# A nanobody interface on the cysteine protease Prp

The binder covered a surface of Prp, a ribosomal processing cysteine protease from Fusobacteriales, formed by a helical face, neighboring strands and their connecting loops. All structures were computed, and every outcome came from a calculation on the modelled interface, with no affinity measured.

Target sequence: MIKVTIYRKNGEITGFSGNGHANFEEYGKDIVCSAVSTAMQQAVVGILGYLKLNPKVGNRDGFLKLDLKNCKISEKNRELNAILESMYIMLKEIEKIYPKNLKIIEKEG

Starting nanobody: QVQLVESGGGLVQPGGSLRLSCVDSRSSSNYFSWNWYRQAPGKERELVAALYGDRYPNYADSVKGRFTISRDNAKNTVYLQMRDLKPEDTAVYYCNLQEPGRFRPGPWGQGTQVTVSS

Modelled complex:
């Protein structure tokens, strides 16, 4: 099971992380792992490449842990929220289709 | 199986420069990002720099503006150019690859020692 944690403060996403890997029995679980990874990586490259922001990277929970608090004061926060909420919506749809393979955890922070 | 070889470490004075290299012997691997980590004595390993694709870098605050990550696709090599080195940068430096669908760093190599001392 993949666990994705979404951190929010005042309704806005302030960070996210991914942990685990899909323990797929057949090719179907590989598809779920790829879908989740792509959704999250699309957000990362959009933030870095399009918005040119530099979120704080985490050192404990794996490579895809991002802390976006330093980016929230940017003039580009509206665009940042659009990227993050688009990622979140897509992840929720994947969770709905594959509830045994993806769990989204939401936390204040 | 991924085999990463780090090189380019050494002893340097504060303010000095070093360029670290990381070579992936498999050359045909499909990776989302290349990463540099470091581990100082008595500390946990921390992410220092990441290169998403071949053009979107991200840096830890402690090295931003001093370190540059880059890739030479022809040589399947990733570099970490370190400038204005400080004693706090003393650590073993490791490279690692992020594969699609894996959120934990893969196997670690031996690393390359960087020592910043006057």
């Amino acid at each position: 099971m993949i666990k994705v944690t979404i951190y929010r403060k005042n309704g806005e996403i302030t960070g996210f992380s991914g942990n685990g890997h899909a323990n797929f029995e057949e090719y179907g679980k590989d598809i779920v792992c790829s879908a989740v990874s792509t959704a999250m990586q699309q957000a990362v490259v959009g933030i870095l490449g399009y918005l040119k922001l530099n979120p704080k990277v985490g050192n404990r929970d794996g490579f895809l842990k991002l802390d976006l608090k330093n980016c929230k004061i940017s003039e580009k926060n509206r665009e940042l929220n659009a990227i993050l909420e688009s990622m979140y919506i897509m992840l929720k749809e994947i969770e709905k289709i594959y509830p045994k393979n993806l769990k989204i955890i939401e936390k204040e922070g | 199986q991924v085999q990463l070889v780090e090189s380019g470490g050494g002893l340097v004075q504060p303010g000095g420069s070093l360029r670290l290299s990381c070579v992936d012997s498999r050359s045909s691997s499909n990776y989302f990002s290349w990463n540099w980590y470091r581990q100082a004595p008595g500390k946990e390993r921390e992410l220092v720099a990441a290169l998403y694709g071949d053009r979107y870098p991200n840096y830890a605050d402690s090295v931003k503006g001093r370190f540059t990550i880059s890739r030479d696709n022809a040589k399947n090599t990733v570099y970490l150019q370190m400038r204005d080195l400080k004693p706090e940068d003393t650590a073993v430096y490791y490279c690692n690859l992020q594969e699609p669908g894996r959120f934990r760093p893969g196997p670690w190599g031996q690393g390359t020692q960087v020592t910043v001392s006057s």

Numbering runs sequentially along each chain, without an antibody numbering scheme. At the start, binder Phe32 in CDR1, with Tyr52 and Tyr56 in CDR2, lay along the target helix from Gln41 to Gly49. In CDR3, binder Phe103 sat among target Ile2, Gly18, Asn19, Gly20, Met40 and Leu64.

Each trial was compared with the parent, the best design up to that point. Replacements always refer to the binder, and the residues they contact belong to the target.

## CDR3 and the helical face

Trial 1 combined G53Y in CDR2 with F103W and R104E in CDR3. Gly53 and Arg104 had no steady contacts, while Phe103 occupied the pocket around Met40. The variant was predicted to bind better and became the parent. Tyr53 reached Val45, and Glu104 hydrogen-bonded to His21. Trp103 added contacts with Cys33, Val36, Ser37 and Phe63 and a hydrogen bond to the Gly20 backbone, although it left Leu64. The larger ring probably filled the pocket more completely, but its contribution was not isolated.

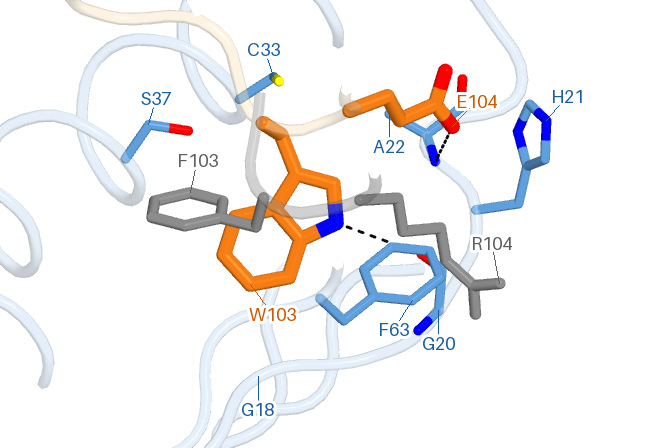
F103W and R104E near target Gly20, His21, Cys33 and Phe63, with old side chains gray, new ones orange and target residues blue. These views use one predicted model apiece and draw its polar contacts as dashes; only those that persist from model to model count as bonds in the text.

Trial 2 introduced F32L, Y52Q and P105S. Phe32 had rested on Gln41 and Val44, Tyr52 on Val44 and Leu48, and Pro105 in CDR3 on Gly62. Predicted binding was greatly reduced. No reliable pose emerged, perhaps because two aromatic rings were removed from the same hydrophobic stretch of helix.

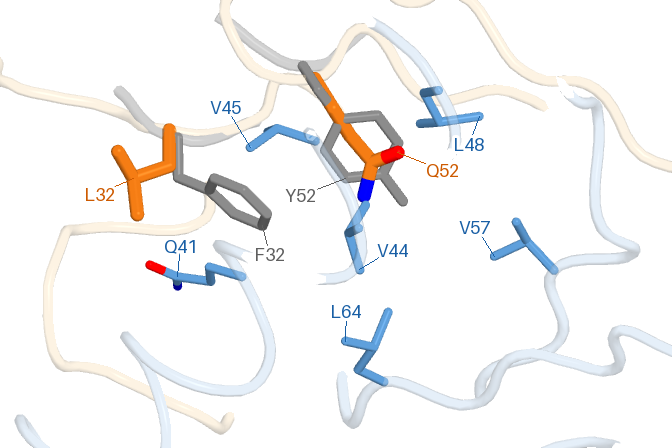
Y52Q and F32L, overlaid on the parent's pose near target Gln41, Val44 and Leu48.

Trial 3 tested Y53D, N58D and G101R. Tyr53 had touched Val45, and the Gly101 backbone in CDR3 had bonded to Ser34 and Gln41. Asn58 in CDR2 had contacted Leu48 and Val57 and hydrogen-bonded to Asn54 and the Pro55 backbone. The calculation strongly disfavored the set and could not place the binder with confidence. Two carboxylates beside nonpolar residues, or a bulky arginine against the helix, could have been responsible.

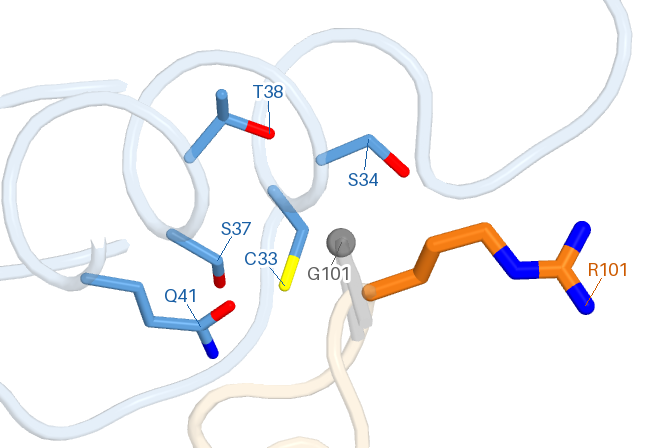
G101R beside target Ser34, Ser37 and Gln41.

In trial 4, the replacements were Y59H, Q98N and E104L. Tyr59 in CDR2 had no steady partner, Gln98 in CDR3 grazed Gln41, and Glu104 bonded to His21. This variant was predicted to bind worse. His59 and Asn98 made no lasting contacts, and Leu104 only brushed Gly20, His21, Ala22 and Phe63. Losing the His21 hydrogen bond without gaining firm packing was a plausible cause.

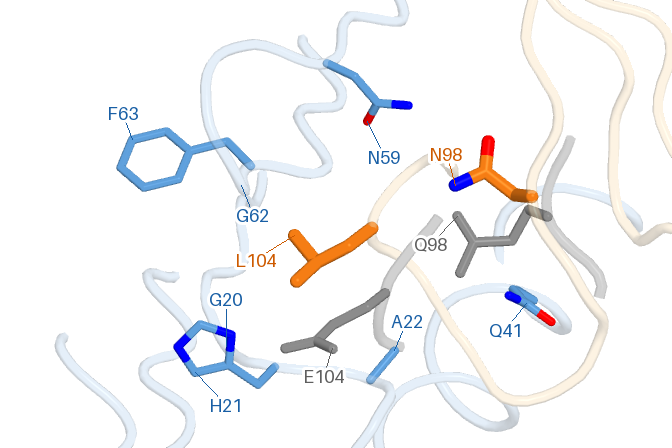
E104L and Q98N, with target His21, Gln41 and Phe63.

Trial 5 paired Y52F with G101V, changing the ring on Val44 and Leu48 and the glycine whose backbone bonded to Ser34 and Gln41. Predicted binding improved, and both were carried forward. Phe52 kept the old contacts and added Val57, while Val101 traded the backbone bonds for packing against Ser34. Binder Tyr53 also gained a hydrogen bond to Gln41, though Trp103 lost its bond to Gly20. A ring without a hydroxyl probably suited the nonpolar patch better.

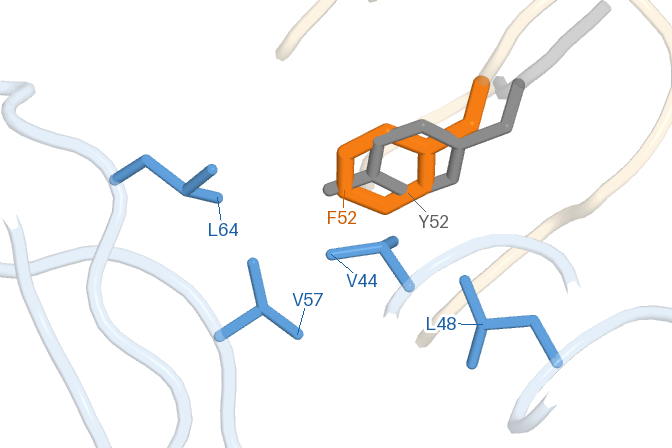
Y52F among target Val44, Leu48, Val57 and Leu64.

## The strand edge and flanking loops

Trial 6 brought together W34M, E99R and P105L. Trp34 in CDR1 had no steady contact, Glu99 in CDR3 bonded to Tyr27, and Pro105 lay on Gly62 and Phe63. The calculation favored the combination, which became the parent. The pose shifted, and neither Met34 nor Arg99 held a contact. Leu105 settled against Arg60 and Asp61 and formed a backbone hydrogen bond to Asp61, while binder Gln98 gained bonds to Asn59 and the Arg60 backbone. Removing proline frees a backbone NH and relaxes the loop, which may have helped CDR3 engage this edge.

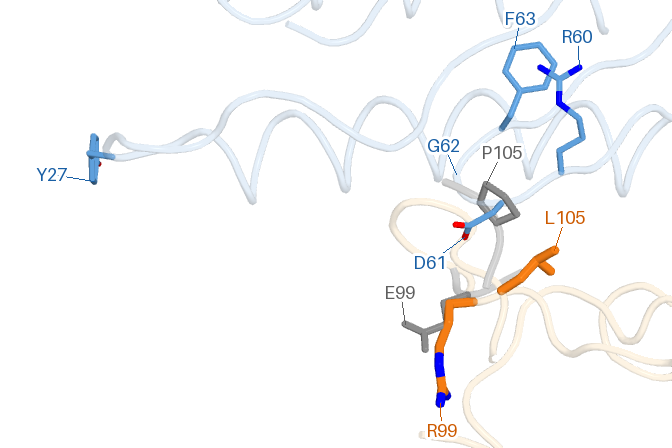
P105L and E99R, with target Tyr27, Arg60, Asp61 and Phe63.

Trial 7 comprised F52R, V101I and R102F. Phe52 had covered Val44, Leu48 and Val57, and Val101 had lightly touched Cys33, Ser34 and Ser37. Arg102 in CDR3 had contacted Cys33 and formed a salt bridge with Asp30. The variant was predicted to bind far worse, and its pose was uncertain. A charge on the hydrophobic patch and the removal of the salt bridge were both likely liabilities.

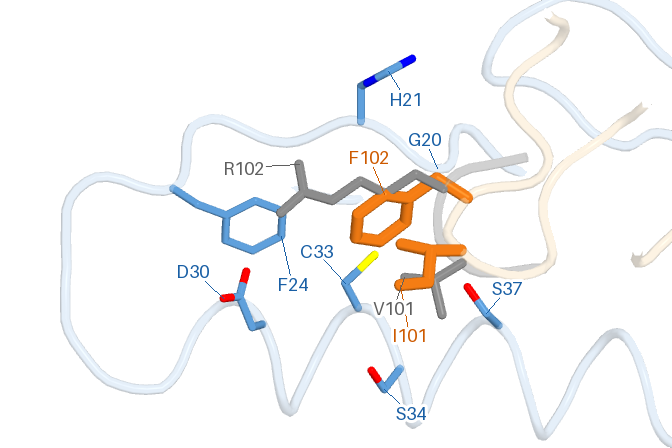
R102F and V101I, overlaid on the parent's pose near target Asp30, Cys33 and Ser34.

Trial 8 made F32M, N58G and Y59H. Phe32 had packed against Gln41, Val44 and Leu64. Asn58 still had its nonpolar contacts and its bonds to Asn54 and Pro55, and the Tyr59 backbone now bonded to Asn54. Predicted binding was reduced. Met32 lost Val44, Gly58 barely reached Val57, and His59 made only glancing contacts. The loss of hydrogen bonds to the Asn54–Pro55 loop probably outweighed small packing gains elsewhere.

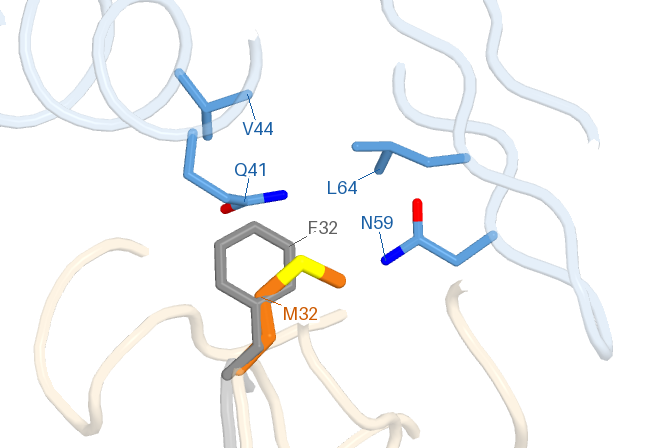
F32M near target Gln41, Val44 and Leu64.

Y56P, Y59P and E104L made up trial 9. Tyr56 had lain over Val45, Leu48 and Gly49, the Tyr59 backbone had bonded to Asn54, and Glu104 had rested on His21. The set was strongly disfavored by the calculation and gave no dependable pose. Two prolines may have distorted CDR2, besides removing a broad ring and two backbone NH groups.

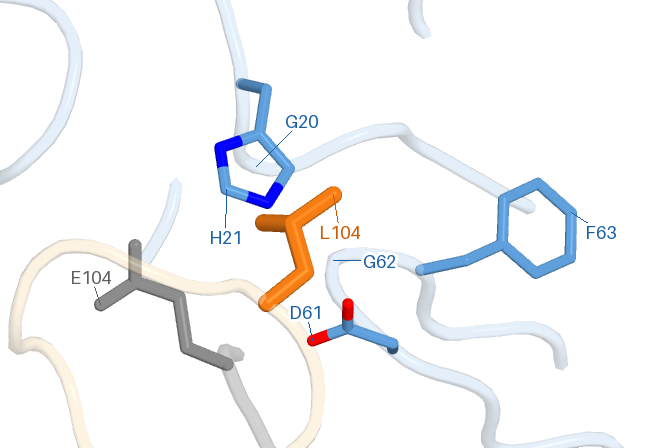
E104L, overlaid on the parent's pose near target His21, Gly62 and Phe63.

Trial 10 applied F52G, N58Y and R102L. These altered the ring on Val44, Leu48 and Val57, the amide bonded to Asn54 and Pro55, and the partner of Asp30. Predicted binding fell sharply. With no trustworthy pose, the cause could not be located, although glycine would leave the hydrophobic patch uncovered and leucine cannot form a salt bridge.

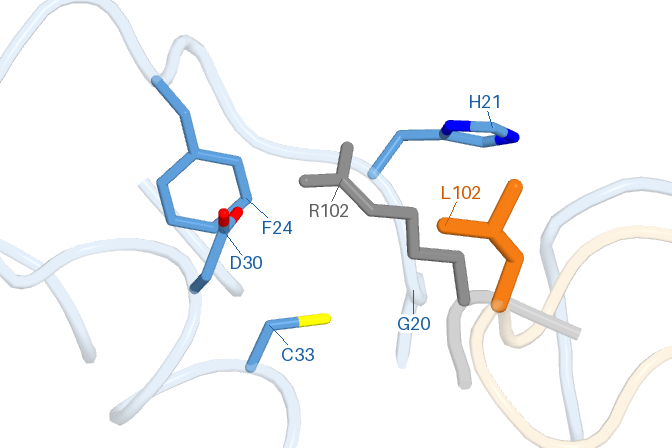
R102L, overlaid on the parent's pose near target Asp30 and Cys33.

## Around Gln41 and the Met40 pocket

Trial 11 combined Y53Q, D54G and P100K. Tyr53 had bonded to Gln41 and touched Val45, Asp54 in CDR2 had no steady partner, and the Pro100 backbone in CDR3 had bonded to Gln41. The variant was predicted to bind better and was adopted as the parent. Gln53 preserved both interactions and also packed against Gln41. Gly54 stayed out of contact, and the Lys100 backbone bonded to Ser37. Binder Phe32 and Arg102 gained hydrogen bonds involving Gln41 and Gly28, respectively, suggesting that the benefit came partly from resettling of the loops.

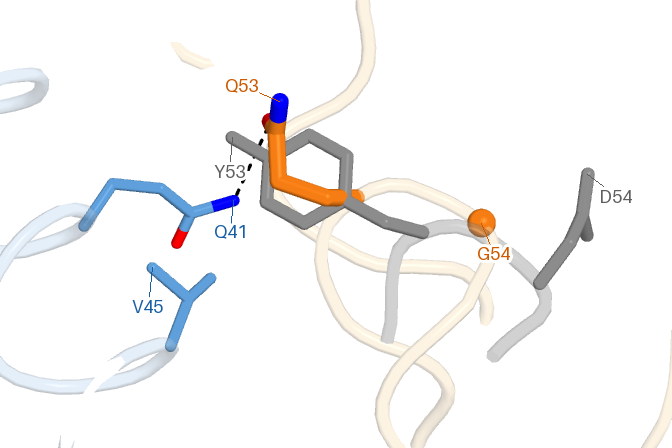
Y53Q and D54G beside target Gln41 and Val45.

Trial 12 examined Y31L, N35D and R102E. In CDR1, Tyr31 had grazed Gln41, and Asn35 had grazed Asn59. Arg102 had packed against Gly20, Tyr27 and Cys33 and bonded to the Gly28 backbone. The calculation disfavored the variant. Leu31 remained peripheral and Asp35 formed a salt bridge with Arg60, but Glu102 lost all steady contact. A carboxylate cannot donate the bond to Gly28 and may have been repelled by nearby Asp30.

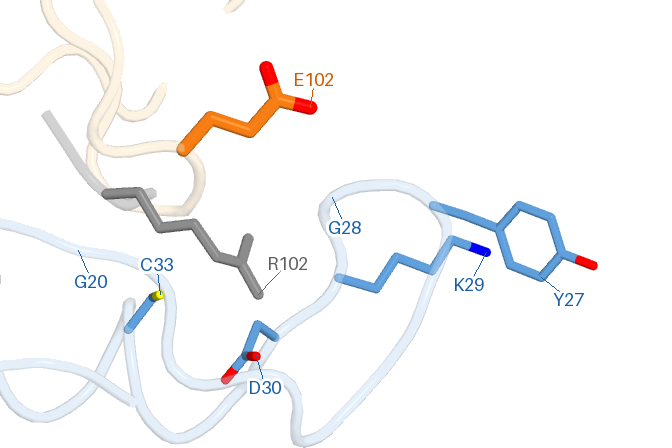
R102E near target Tyr27, Gly28, Asp30 and Cys33.

Trial 13 introduced Y59E, W103T and E104L. The Tyr59 backbone had bonded to Asn54, and Glu104 had only light contacts around His21. Trp103 had filled the Met40 pocket and shared a backbone hydrogen bond with Gly62. Predicted binding was much reduced. In a shifted pose, Glu59 kept the Asn54 bond and Leu104 packed against Gly62 and Phe63, but Thr103 barely reached those two residues. Emptying the pocket was the most likely cause.

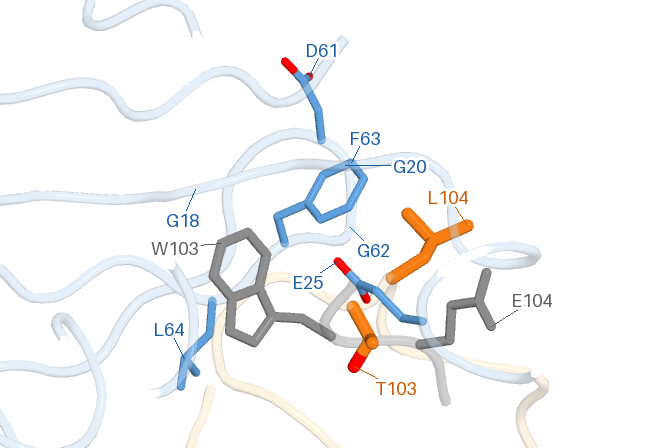
W103T and E104L near target Gly18, Gly20, Gly62 and Phe63.

Trial 14 paired Q53L with V101G. Gln53 had bonded to Gln41 and packed against it and Val45, whereas Val101 had only skimmed Asp30 and Cys33. The pair was predicted to bind far worse. The binder shifted, Leu53 kept only Val45, and the Gly101 backbone bonded to Ser37 and Gln41. Binder Phe32 and Ser33 lost their bonds to Gln41 and Asn59, respectively. Valine may have steadied the loop despite its sparse contacts, and leucine could not replace the amide's hydrogen bond.

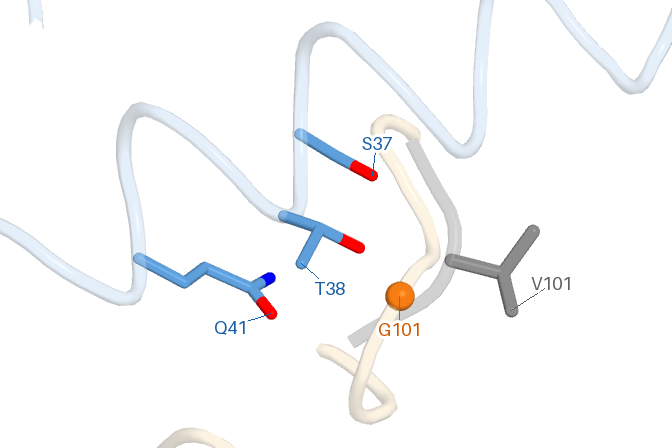
V101G near target Ser37, Thr38 and Gln41, with the parent overlaid on the new pose.

## The aromatic contacts and their neighbors

In trial 15, the replacements were Y31G, F52Y and Y56M. Tyr31 had brushed Gln41, Phe52 had covered Val44, Leu48 and Val57, and Tyr56 had spanned Val45, Leu48 and Gly49. The calculation strongly disfavored this set, and no convincing pose was found. Tyr52 had been accommodated in earlier parents, so the loss of the other two rings may have mattered as well.

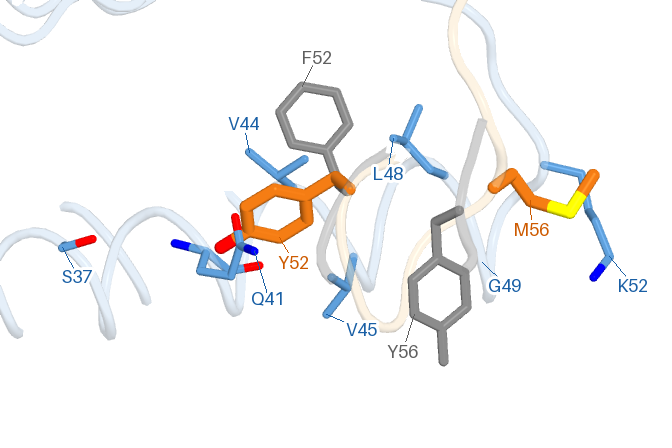
F52Y and Y56M, overlaid on the parent's pose near target Val44, Val45 and Leu48.

Trial 16 changed CDR3 through R102S, W103F and L105Y. Arg102 had engaged Gly20, Tyr27, Gly28 and Cys33, Trp103 the Met40 pocket, and Leu105 the Arg60–Asp61 turn. Predicted binding dropped steeply. Ser102 barely touched Cys33, and Phe103 stayed in the pocket but lost Asn19, Gly20, Gly62 and Leu64. Tyr105 contacted Phe63 and bonded to its backbone, which apparently did not compensate for two smaller side chains.

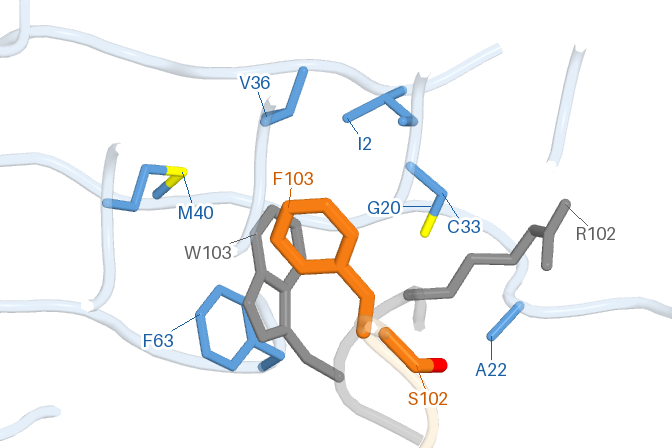
W103F and R102S near target Gly20, Cys33, Val36 and Met40.

Trial 17 tested N35D, N58E and Y59R. Asn35 had lightly touched Asn59, Asn58 had linked Leu48 and Val57 with the Asn54–Pro55 loop, and the Tyr59 backbone had bonded to Asn54. The variant was predicted to bind much worse and could not be positioned reliably. Glutamate cannot donate a side-chain hydrogen bond to the Pro55 carbonyl, a possible explanation that also fitted the aspartate in trial 3.

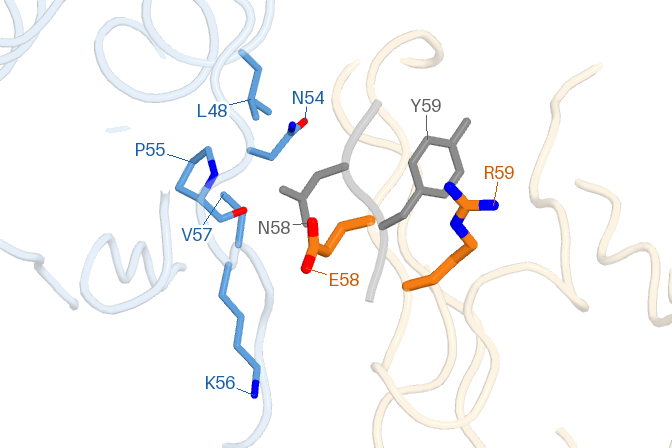
N58E and Y59R near target Leu48, Asn54, Pro55 and Val57.

Trial 18 combined F32L and Y56W. Phe32 had packed against Gln41 and Leu64, with a backbone bond to Gln41, and Tyr56 had covered Val45, Leu48 and Gly49. Predicted binding was reduced. Both new side chains kept the same packing partners, but the backbone bond disappeared. Binder Phe52 also lost Val57, and Arg102 lost Tyr27 and Gly28. The altered shapes may have unsettled the wider fit, though the local contacts explained little.

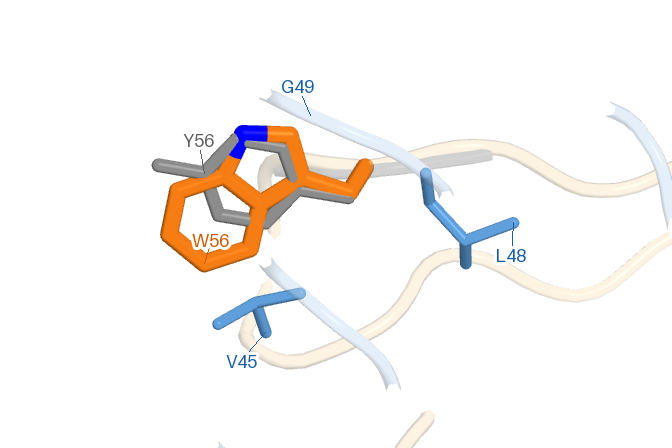
Y56W against target Val45, Leu48 and Gly49.

## What the predictions favor

The best design came from trial 11. It had a confidently modelled interface and was predicted to bind far better than the start. It carried W34M, Y52F, G53Q, D54G, E99R, P100K, G101V, F103W, R104E and P105L.

Final sequence: QVQLVESGGGLVQPGGSLRLSCVDSRSSSNYFSMNWYRQAPGKERELVAALFQGRYPNYADSVKGRFTISRDNAKNTVYLQMRDLKPEDTAVYYCNLQRKVRWELGPWGQGTQVTVSS

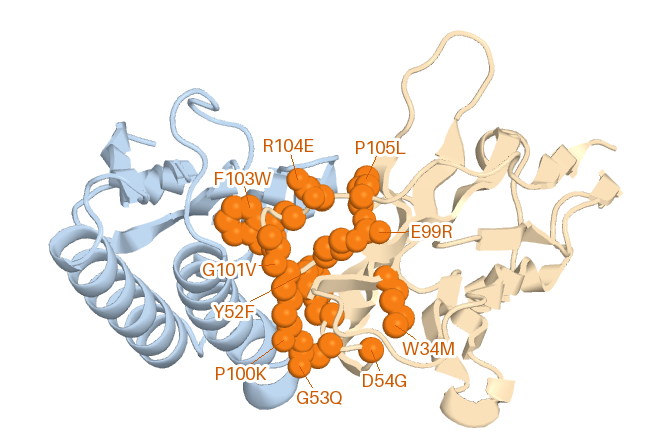
The final complex, with the target pale blue, the binder pale orange and side chains that differ from the start as orange spheres.

Because replacements were tested in groups, individual preferences remained inferences. The predictions favored a large aromatic, tryptophan, at binder position 103 in the Met40 pocket, with Arg102 reaching the Tyr27–Gly28 loop. Along the helix, they favored rings at Phe32, Phe52 and Tyr56, and a side chain at position 53 that could both touch Val45 and hydrogen-bond to Gln41. Neutral amides at binder Asn58 and Gln98 bonded to the Asn54–Pro55 loop and the strand around Asn59, respectively, supported by valine at 101 and leucine at 105.

The calculation disfavored combinations that shrank position 103, removed Arg102 or Asn58, placed charge or polarity on the Val44–Leu48 patch, or put prolines into CDR2. A new salt bridge or hydrogen bond elsewhere did not make up for losing these anchors.